# Side chains at the interface of a nanobody and a DinB family protein

The target was a DinB family protein from Verrucomicrobiota, or possibly one domain of it: MNLLRANCELLRQGIQLLSRHDQRTFTASDPASYGSGIGAHLRHVLDHYRSFLDGMEKGMIDYDDRDRDTAEEKDRDVALASLSEIAGRLESTELDVGASVRVKVCASTVGEDLKSISSFGRELQFLVSHTVHHYALIAIASRMQGIHPDESFGVAPSTLKYLNTVRG

The starting binder was a nanobody (VHH) of 120 residues: EVQLVESGGGLVQPGGSLRLSCAASGFTLSEYVNSWVRQAPGKGLEWIGRINQLSVKTYNPSLKSLVTISRDNSKNTLYLQMNSLRAEDTATYYCATSDEYAEIGELEYWGQGTTVTVSS

The predicted pose of the binder on its target:
């Protein structure tokens, strides 16, 4: 699956990025400049992938039904293990991207959640966009700390495919 | 009567391919999670993969490149396609069902198994 592979590739980018950080730079935050730390952004990414993976087994994806455990946010080695585990779950999965799946969405800060019909493909595309967004913020936080991510980090998979086919 | 019957096992040369079948009667496979499990001689049970009610397939990562699971709902039959077979793939292959995702110890209903021997 191209979409599953794209998401796996993004998770591998995360693993590579963390190899350039230590525990201090992983947890550092700066409200006056780049805001939340790298750990906080990665936890959001991991939470969304877990919601997708759990939802594909249950027939309903709920991105707001998340474990609030902060260990991944505060411990670089835990985050690395989680990235690897989730990448493995995605790599071992085969599905029909056109198949329907229900998604529970919080439509407002008050009131009841909305349920909608989506497809696995559409949700995998959402996960790409969501992850790239957080990776852009992680890249800023990294650079503000003097750590320079690979050129490919935070770049959408379609853009990476183009760059890989251009030899210059 | 509820039954799962595996078939298609036998002797195959290394590098060969084989498709196993698991025919269900007395219930509808697509209403459950369907799994393939194998047991090599003298070894424990090894999970191969599963297909759930939404036709989402999940594989043992070490076997993913060798196997493909499919289900034909019109024939109420589960399949395991195996390619590039090696001597270590010699085993008894079982199909099993459960209400939801389950580890091997939680699989509730099993077939009798079909034996595959990979030998030169």
């Amino acid at each position: 699956m191209n979409l599953l592979r794209a998401n796996c590739e993004l998770l591998r980018q995360g693993i590579q990025l963390l190899s350039r950080h230590d525990q201090r730079t992983f947890t550092a935050s700066d409200p006056a400049s780049y805001g939340s730390g790298i750990g906080a952004h990665l936890r959001h990414v991991l939470d969304h992938y877990r919601s997708f993976l759990d939802g594909m087994e249950k027939g309903m994806i709920d991105y707001d039904d998340r474990d609030r455990d902060t260990a991944e946010e505060k411990d670089r080695d835990v985050a690395l293990a989680s990235l690897s585990e989730i990448a493995g779950r995605l790599e071992s999965t085969e599905l029909d991207v056109g198949a329907s799946v229900r998604v529970k969405v919080c439509a407002s800060t008050v009131g009841e959640d909305l349920k909608s019909i989506s497809s696995f493909g559409r949700e995998l595309q959402f996960l790409v966009s969501h992850t790239v967004h957080h990776y852009a913020l992680i890249a800023i936080a990294s650079r503000m700390q003097g750590i320079h991510p690979d050129e490919s980090f935070g770049v959408a998979p379609s853009t990476l495919k183009y760059l890989n086919t251009v030899r210059g | 009567e509820v039954q799962l019957v595996e078939s298609g096992g036998g002797l195959v040369q290394p590098g060969g391919s084989l498709r196993l079948s698991c025919a269900a009667s007395g219930f509808t496979l697509s209403e459950y999670v369907n799994s393939w499990v194998r047991q090599a001689p003298g070894k424990g049970l090894e999970w191969i993969g599963r297909i759930n009610q939404l036709s989402v397939k999940t594989y043992n990562p070490s076997l993913k490149s060798l196997v493909t699971i499919s289900r034909d709902n019109s024939k109420n039959t589960l399949y395991l396609q195996m390619n590039s077979l090696r001597a270590e793939d010699t085993a008894t292959y079982y199909c099993a069902t459960s209400d939801e995702y389950a580890e091997i110890g939680e699989l509730e209903y099993w077939g009798q198994g079909t034996t595959v021997t990979v030998s030169s």

All structures and binding outcomes described here were computed, not measured. Residues are numbered sequentially along each chain, rather than by an antibody convention.

The site included the target's helical residues M56, E57, E91, S92 and F120, together with loop residues such as E94 and L95. The nanobody approached mainly through its second binding loop, CDR2. Binder R50 and K57 formed salt bridges with target E57 and E94, respectively, binder N52 hydrogen-bonded to the backbone of target M56, and binder V56 rested on a hydrophobic patch. Each trial made one or two swaps in the parent sequence, meaning the best design up to that point, and was judged against it.

## Around target M56, E57 and G59

Trial 1 made the swap T58I in CDR2, where the threonine only grazed target M56, S92 and T93. The mutation boosted predicted affinity and was carried forward. The isoleucine settled against target M56 and E57, and binder N52 gained a hydrogen bond to the backbone of target E57. A larger, nonpolar side chain probably filled space that threonine had left open.

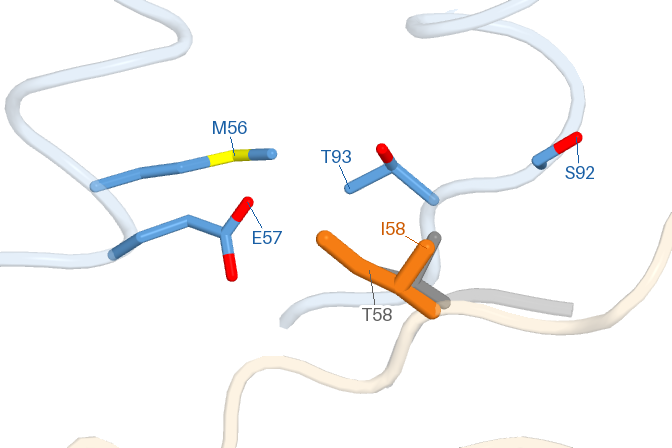
The T58I swap beside target M56, E57, S92 and T93, with the old side chain in gray, the new one in orange and target residues in blue. These views use one predicted model apiece and draw its polar contacts as dashes; a bond that most other predictions lack is treated as absent in the text.

Trial 2 introduced Y101A in CDR3, removing a ring that lay against target E57. For modelled binding, the swap was beneficial, and it joined T58I in the parent sequence. The alanine hardly reached the glutamate. The contacts alone did not explain the gain, though a bulky ring may have been an awkward neighbor for that charged group.

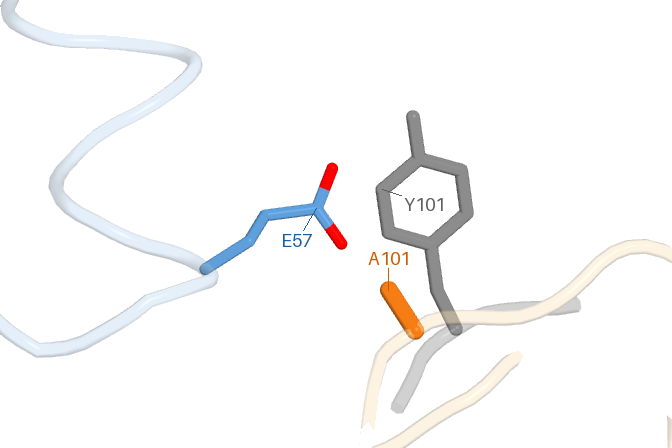
The Y101A swap beside target E57.

Trial 3 tested L54A, shortening a CDR2 leucine that leaned on target G59 and F120. With alanine there, predicted affinity fell sharply, and the leucine was kept. The variant could not be placed reliably on the target, so its contacts were unknown. A methyl group was probably too small to cover the same surface.

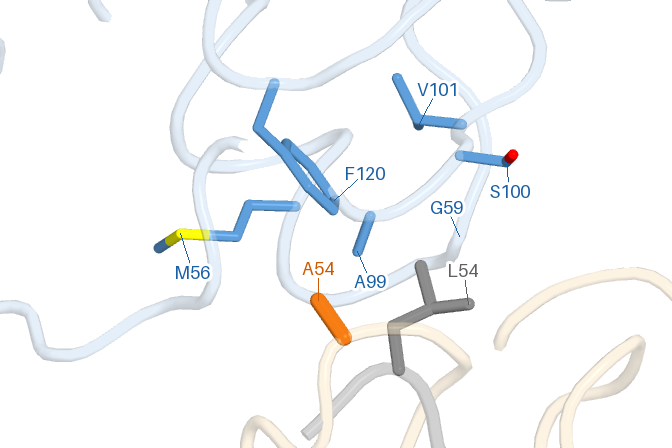
The L54A swap with nearby target residues, including M56, G59, V101 and F120.

Trial 4 made R50T in CDR2, replacing the arginine paired with target E57. The computed verdict was a badly impaired binder, and the swap was dropped. Threonine made no lasting contact. Binder N52 lost its bond to the backbone of target E57, and binder I58, which by then rested on target T93, shifted to target S92. Losing a partner for the glutamate was the likely cost.

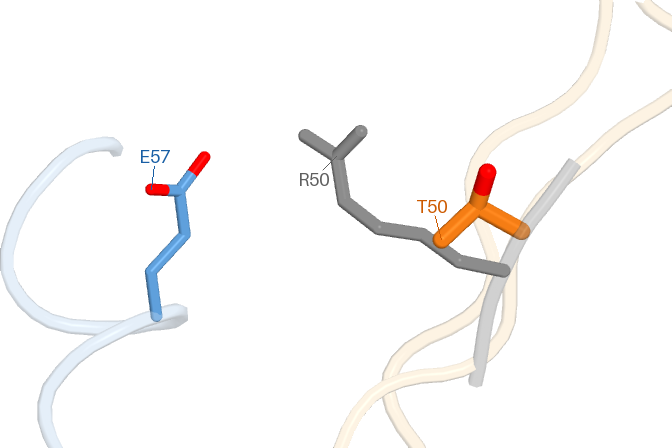
The R50T swap beside target E57.

Trial 5 put L54D at the leucine that touched target G59 and F120. This appeared strongly unfavorable to predicted binding, and the parent sequence stood. No dependable model of the complex emerged. Aspartate is costly to strip of water, which probably made it a poor match for a largely nonpolar surface.

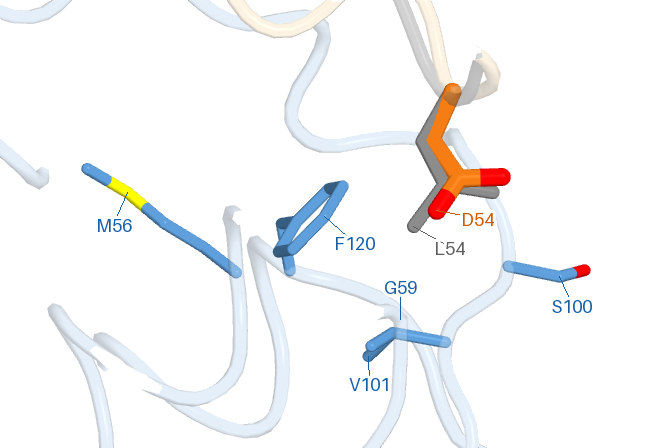
The L54D variant laid onto the parent's pose, near target M56, G59, V101 and F120.

## The glutamates E94 and E57

Trial 6 tried Y59N in CDR2. The tyrosine hydrogen-bonded to target E94, while its backbone bonded to that of target S92. The variant was predicted to engage the target less tightly than the parent sequence and was set aside. Asparagine preserved those bonds, but binder K57 lost its salt bridge to target E94. The binder's framework residue K64 also left target S92 and bonded to the backbone of target E91. The ring may have helped position its neighbors.

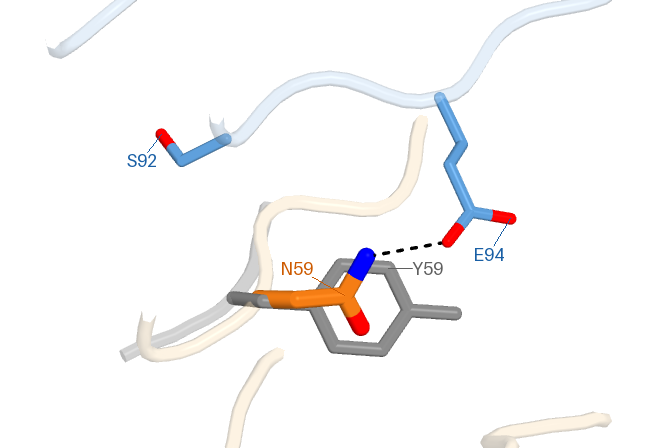
The Y59N swap beside target S92 and E94.

Trial 7 combined Y32R, at a CDR1 tyrosine with no stable contact, and R50H, at the arginine bridged to target E57. Together they raised predicted affinity, and both entered the parent sequence. Binder R32 stayed clear of the target, while H50 hydrogen-bonded to target E57. Binder N52 switched from that glutamate's backbone to its side chain. These hydrogen bonds apparently could stand in for the salt bridge, but neither swap was tested alone, so neither could take the credit.

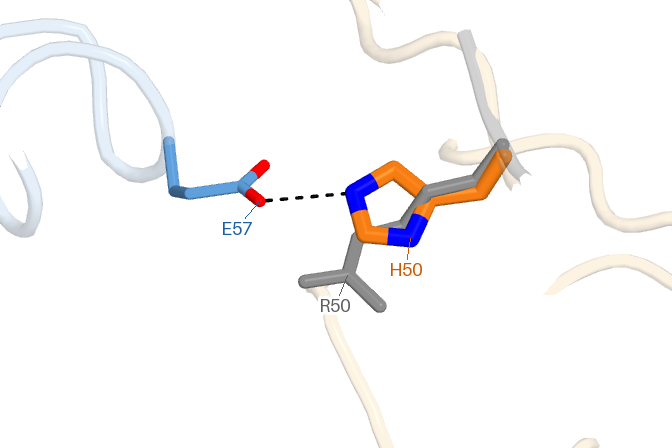
The R50H swap beside target E57.

Trial 8 made K57H in CDR2. The lysine lay along target E94, holding it through a salt bridge and a bond between their backbones. For predicted binding, the swap was very harmful, and it was discarded. Histidine kept only the backbone bond, and binder Y59 lost its hydrogen bond to target E94. Binder I58 and A101 gained packing against target M56 and E57, respectively, but this evidently could not make up for a long, positively charged side chain.

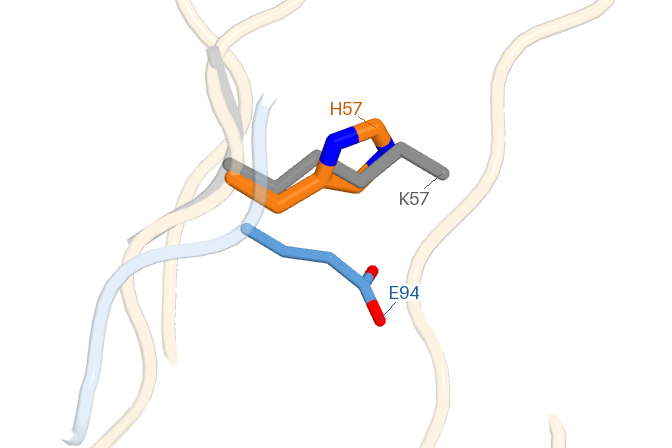
The K57H swap beside target E94.

## The patch at M56, L95 and F120, and its surroundings

Trial 9 paired V56F with A101Y. The CDR2 valine nestled against target M56, L95 and F120, while the CDR3 alanine just brushed target E57. With both swaps in the binder, computed affinity dropped steeply, and neither was kept. The complex had no trustworthy pose. Phenylalanine may have overfilled the patch, but tyrosine at binder position 101 had already fared worse than alanine, so the blame could not be divided.

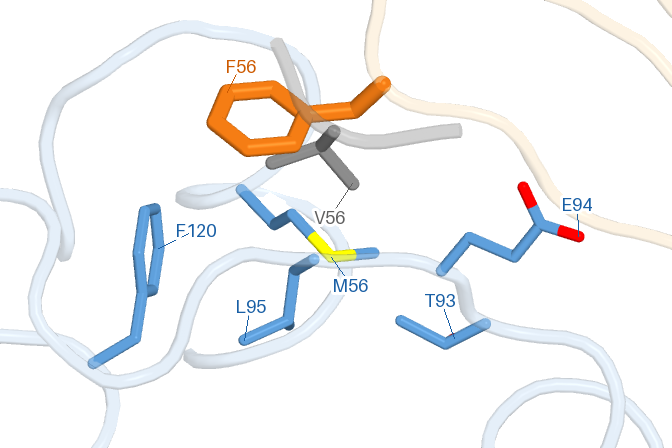
The V56F swap among target M56, T93, E94, L95 and F120.

Trial 10 introduced N34D at a CDR1 position with no persistent target contact. The prediction was a roughly equivalent binder, and the parent sequence kept its asparagine. Aspartate also stayed out of the interface, although binder L54 picked up contact with target M56. The new charge probably sat too far from the target to matter.

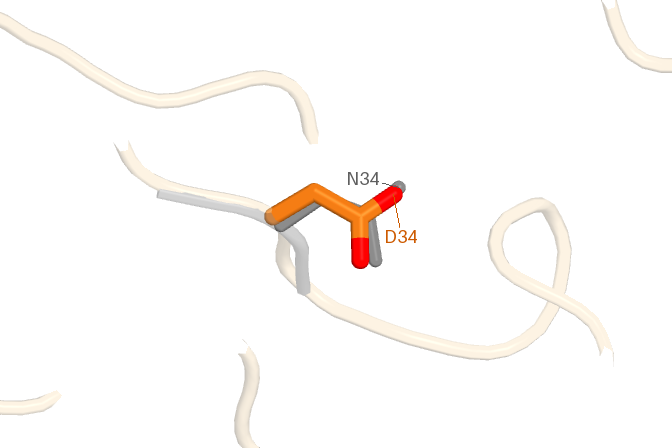
The N34D swap, with no target residue close enough to be drawn.

Trial 11 tested K57T at the lysine that packed against target E94 and paired with its charge. The swap looked highly unfavorable to modelled binding and was not retained. No reliable binding arrangement was found. Threonine, being short and neutral, presumably offered neither the reach nor the charge that suited the glutamate.

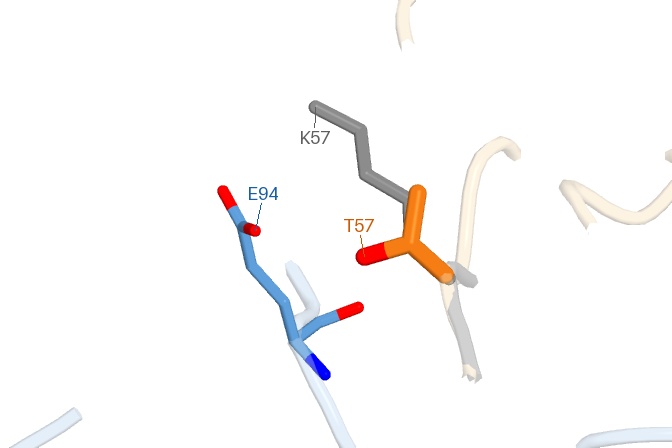
The K57T variant laid onto the parent's pose, beside target E94.

Trial 12 made V56I, adding a single carbon to the valine seated on target M56, L95 and F120. This binder was expected to hold the target far less tightly than the parent sequence, so valine stayed. Isoleucine still touched target L95 and F120 but met E57 in place of M56. Binder N52 lost its bond to the backbone of target M56, and binder L54 came away from target G59. The fit seemed so close that a little extra bulk displaced neighboring residues.

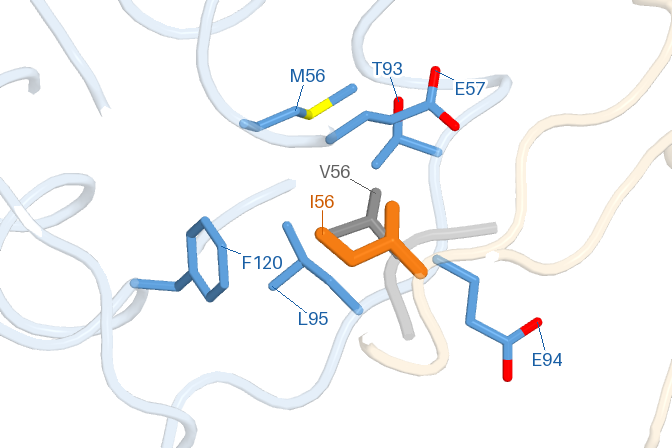
The V56I swap with nearby target residues, including M56, E57, L95 and F120.

## Across the CDR2 face

Trial 13 combined L54D and Y59P. The leucine now rested on target G59, and the tyrosine bonded to target E94 and the backbone of target S92. The pair severely compromised predicted affinity and was rejected. The variant's position on the target was uncertain. L54D had already been damaging alone, so proline's share was unknown, although proline lacks the amide hydrogen that backbone pairing often uses.

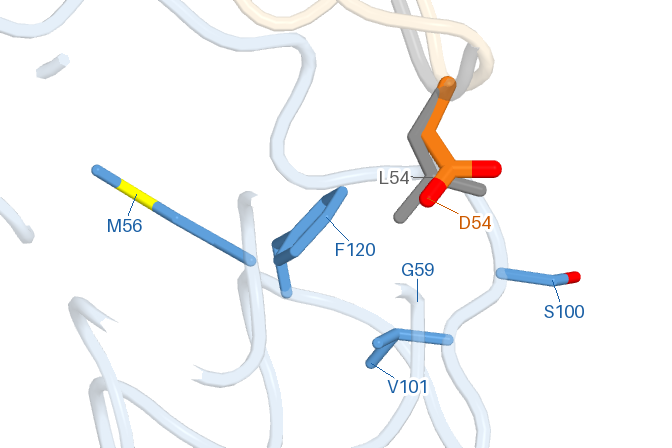
The L54D swap, with this variant laid onto the parent's pose, near target M56, G59, V101 and F120.

Trial 14 tried H50N at the histidine hydrogen-bonded to target E57. For computed binding, it was highly detrimental, and histidine remained. Asparagine found no steady partner, binder N52 lost its bond to target E57, and binder I58 lost contact with target T93. Although asparagine can form hydrogen bonds, it was probably too short to make this one.

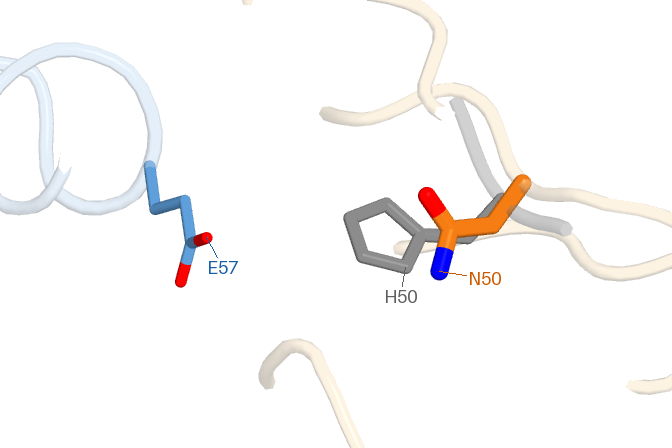
The H50N swap beside target E57.

Trial 15 placed K57S at the lysine bridged to target E94. With serine in the binder, predicted affinity fell a long way, and the swap was abandoned. The backbone bond survived and no other residue's contacts changed, but the salt bridge and the packing against the glutamate disappeared. This was the clearest sign that the lysine side chain itself mattered.

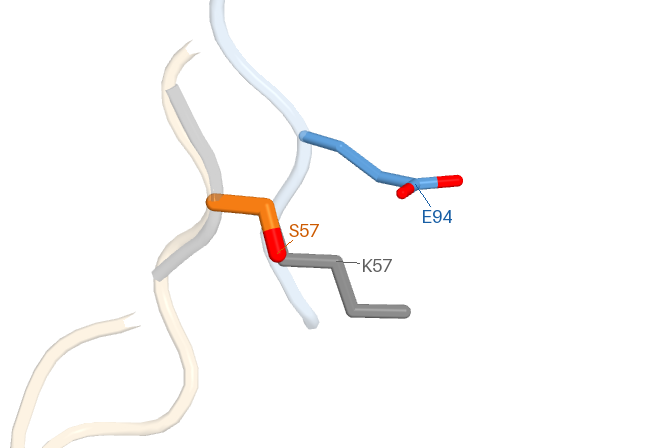
The K57S swap beside target E94.

Trial 16 joined K57G with Y59W, replacing both the lysine and the tyrosine that held target E94. The modelled result was a much poorer binder, and the parent sequence was unchanged. Both positions kept their backbone bonds, and tryptophan spread over target S92, T93 and E94. Binder I58 moved from target T93 to target M56 and E57. The added packing probably could not offset the lost salt bridge and side-chain hydrogen bond, though tryptophan's own effect was not isolated.

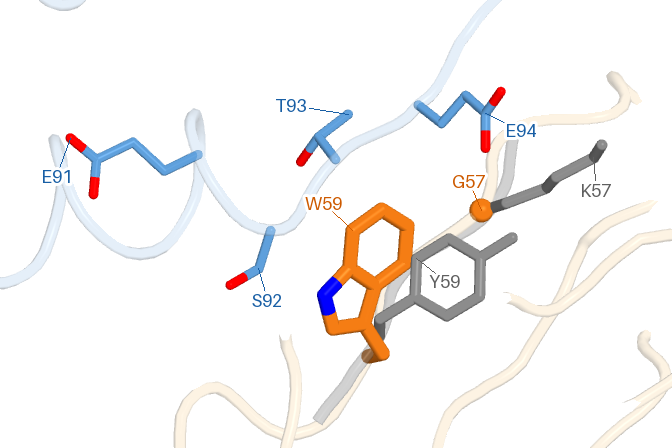
The Y59W and K57G swaps beside target E91, S92, T93 and E94.

Trial 17 made H50E, again at the histidine bonded to target E57. It appeared very unfavorable to predicted binding and was not adopted. The new glutamate made no stable contact, and binder N52 and I58 lost their holds on target E57 and T93, respectively. Repulsion between like charges may have contributed, but neutral asparagine had caused the same losses, which pointed to the missing hydrogen bond.

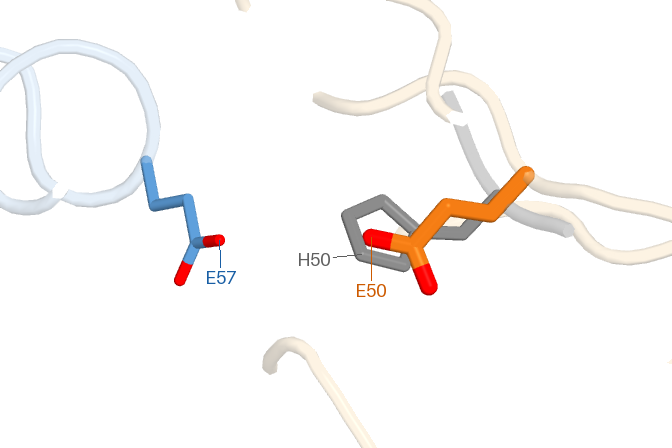
The H50E swap beside target E57.

Trial 18 introduced L54Q at the leucine lying against target G59. The variant was predicted to bind far less tightly than the parent sequence, so leucine was retained. Glutamine still touched target G59, and the contacts did not account for the drop. Taken with alanine and aspartate, it suggested that this position needed both bulk and nonpolar character.

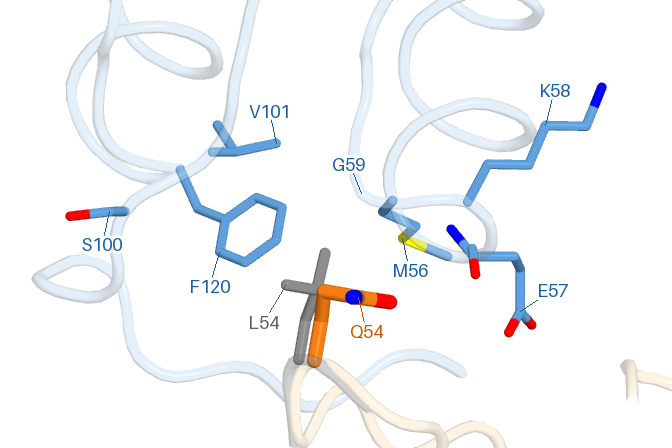
The L54Q swap with nearby target residues, including M56, G59, V101 and F120.

## The interface as a whole

The best design carried Y32R, R50H, T58I and Y101A. Its predicted binding was far better than that of the starting nanobody, and its interface was modelled with confidence.

Its sequence was: EVQLVESGGGLVQPGGSLRLSCAASGFTLSERVNSWVRQAPGKGLEWIGHINQLSVKIYNPSLKSLVTISRDNSKNTLYLQMNSLRAEDTATYYCATSDEAAEIGELEYWGQGTTVTVSS

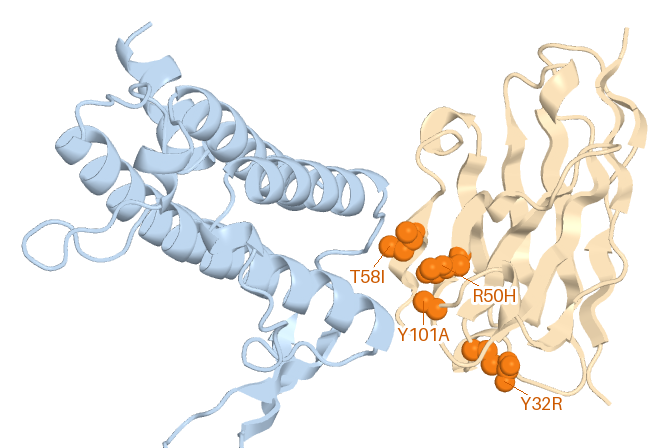
The whole final complex, with the target in pale blue, the binder in pale orange and the side chains that differ from the start as orange spheres.

The predictions favored an interface carried by CDR2, with polar partners for the target's glutamates. Target E94 was best served by lysine at binder position 57, supported by tyrosine at 59, and backbone pairing alone did not suffice. Target E57 called for a hydrogen-bond donor that could reach it from binder position 50. Arginine did so, as did the histidine of the best design alongside binder N52, whereas threonine, asparagine and glutamate did not.

Around those polar contacts, the predictions favored nonpolar binder residues of closely matched size: leucine at 54, valine at 56 and isoleucine at 58. Outside CDR2, they preferred alanine to tyrosine at binder position 101, were indifferent to N34D and left the separate value of Y32R unsettled. They argued against a small or polar residue at binder position 54, added bulk at 56, and any swap that cost binder K57 its salt bridge with target E94.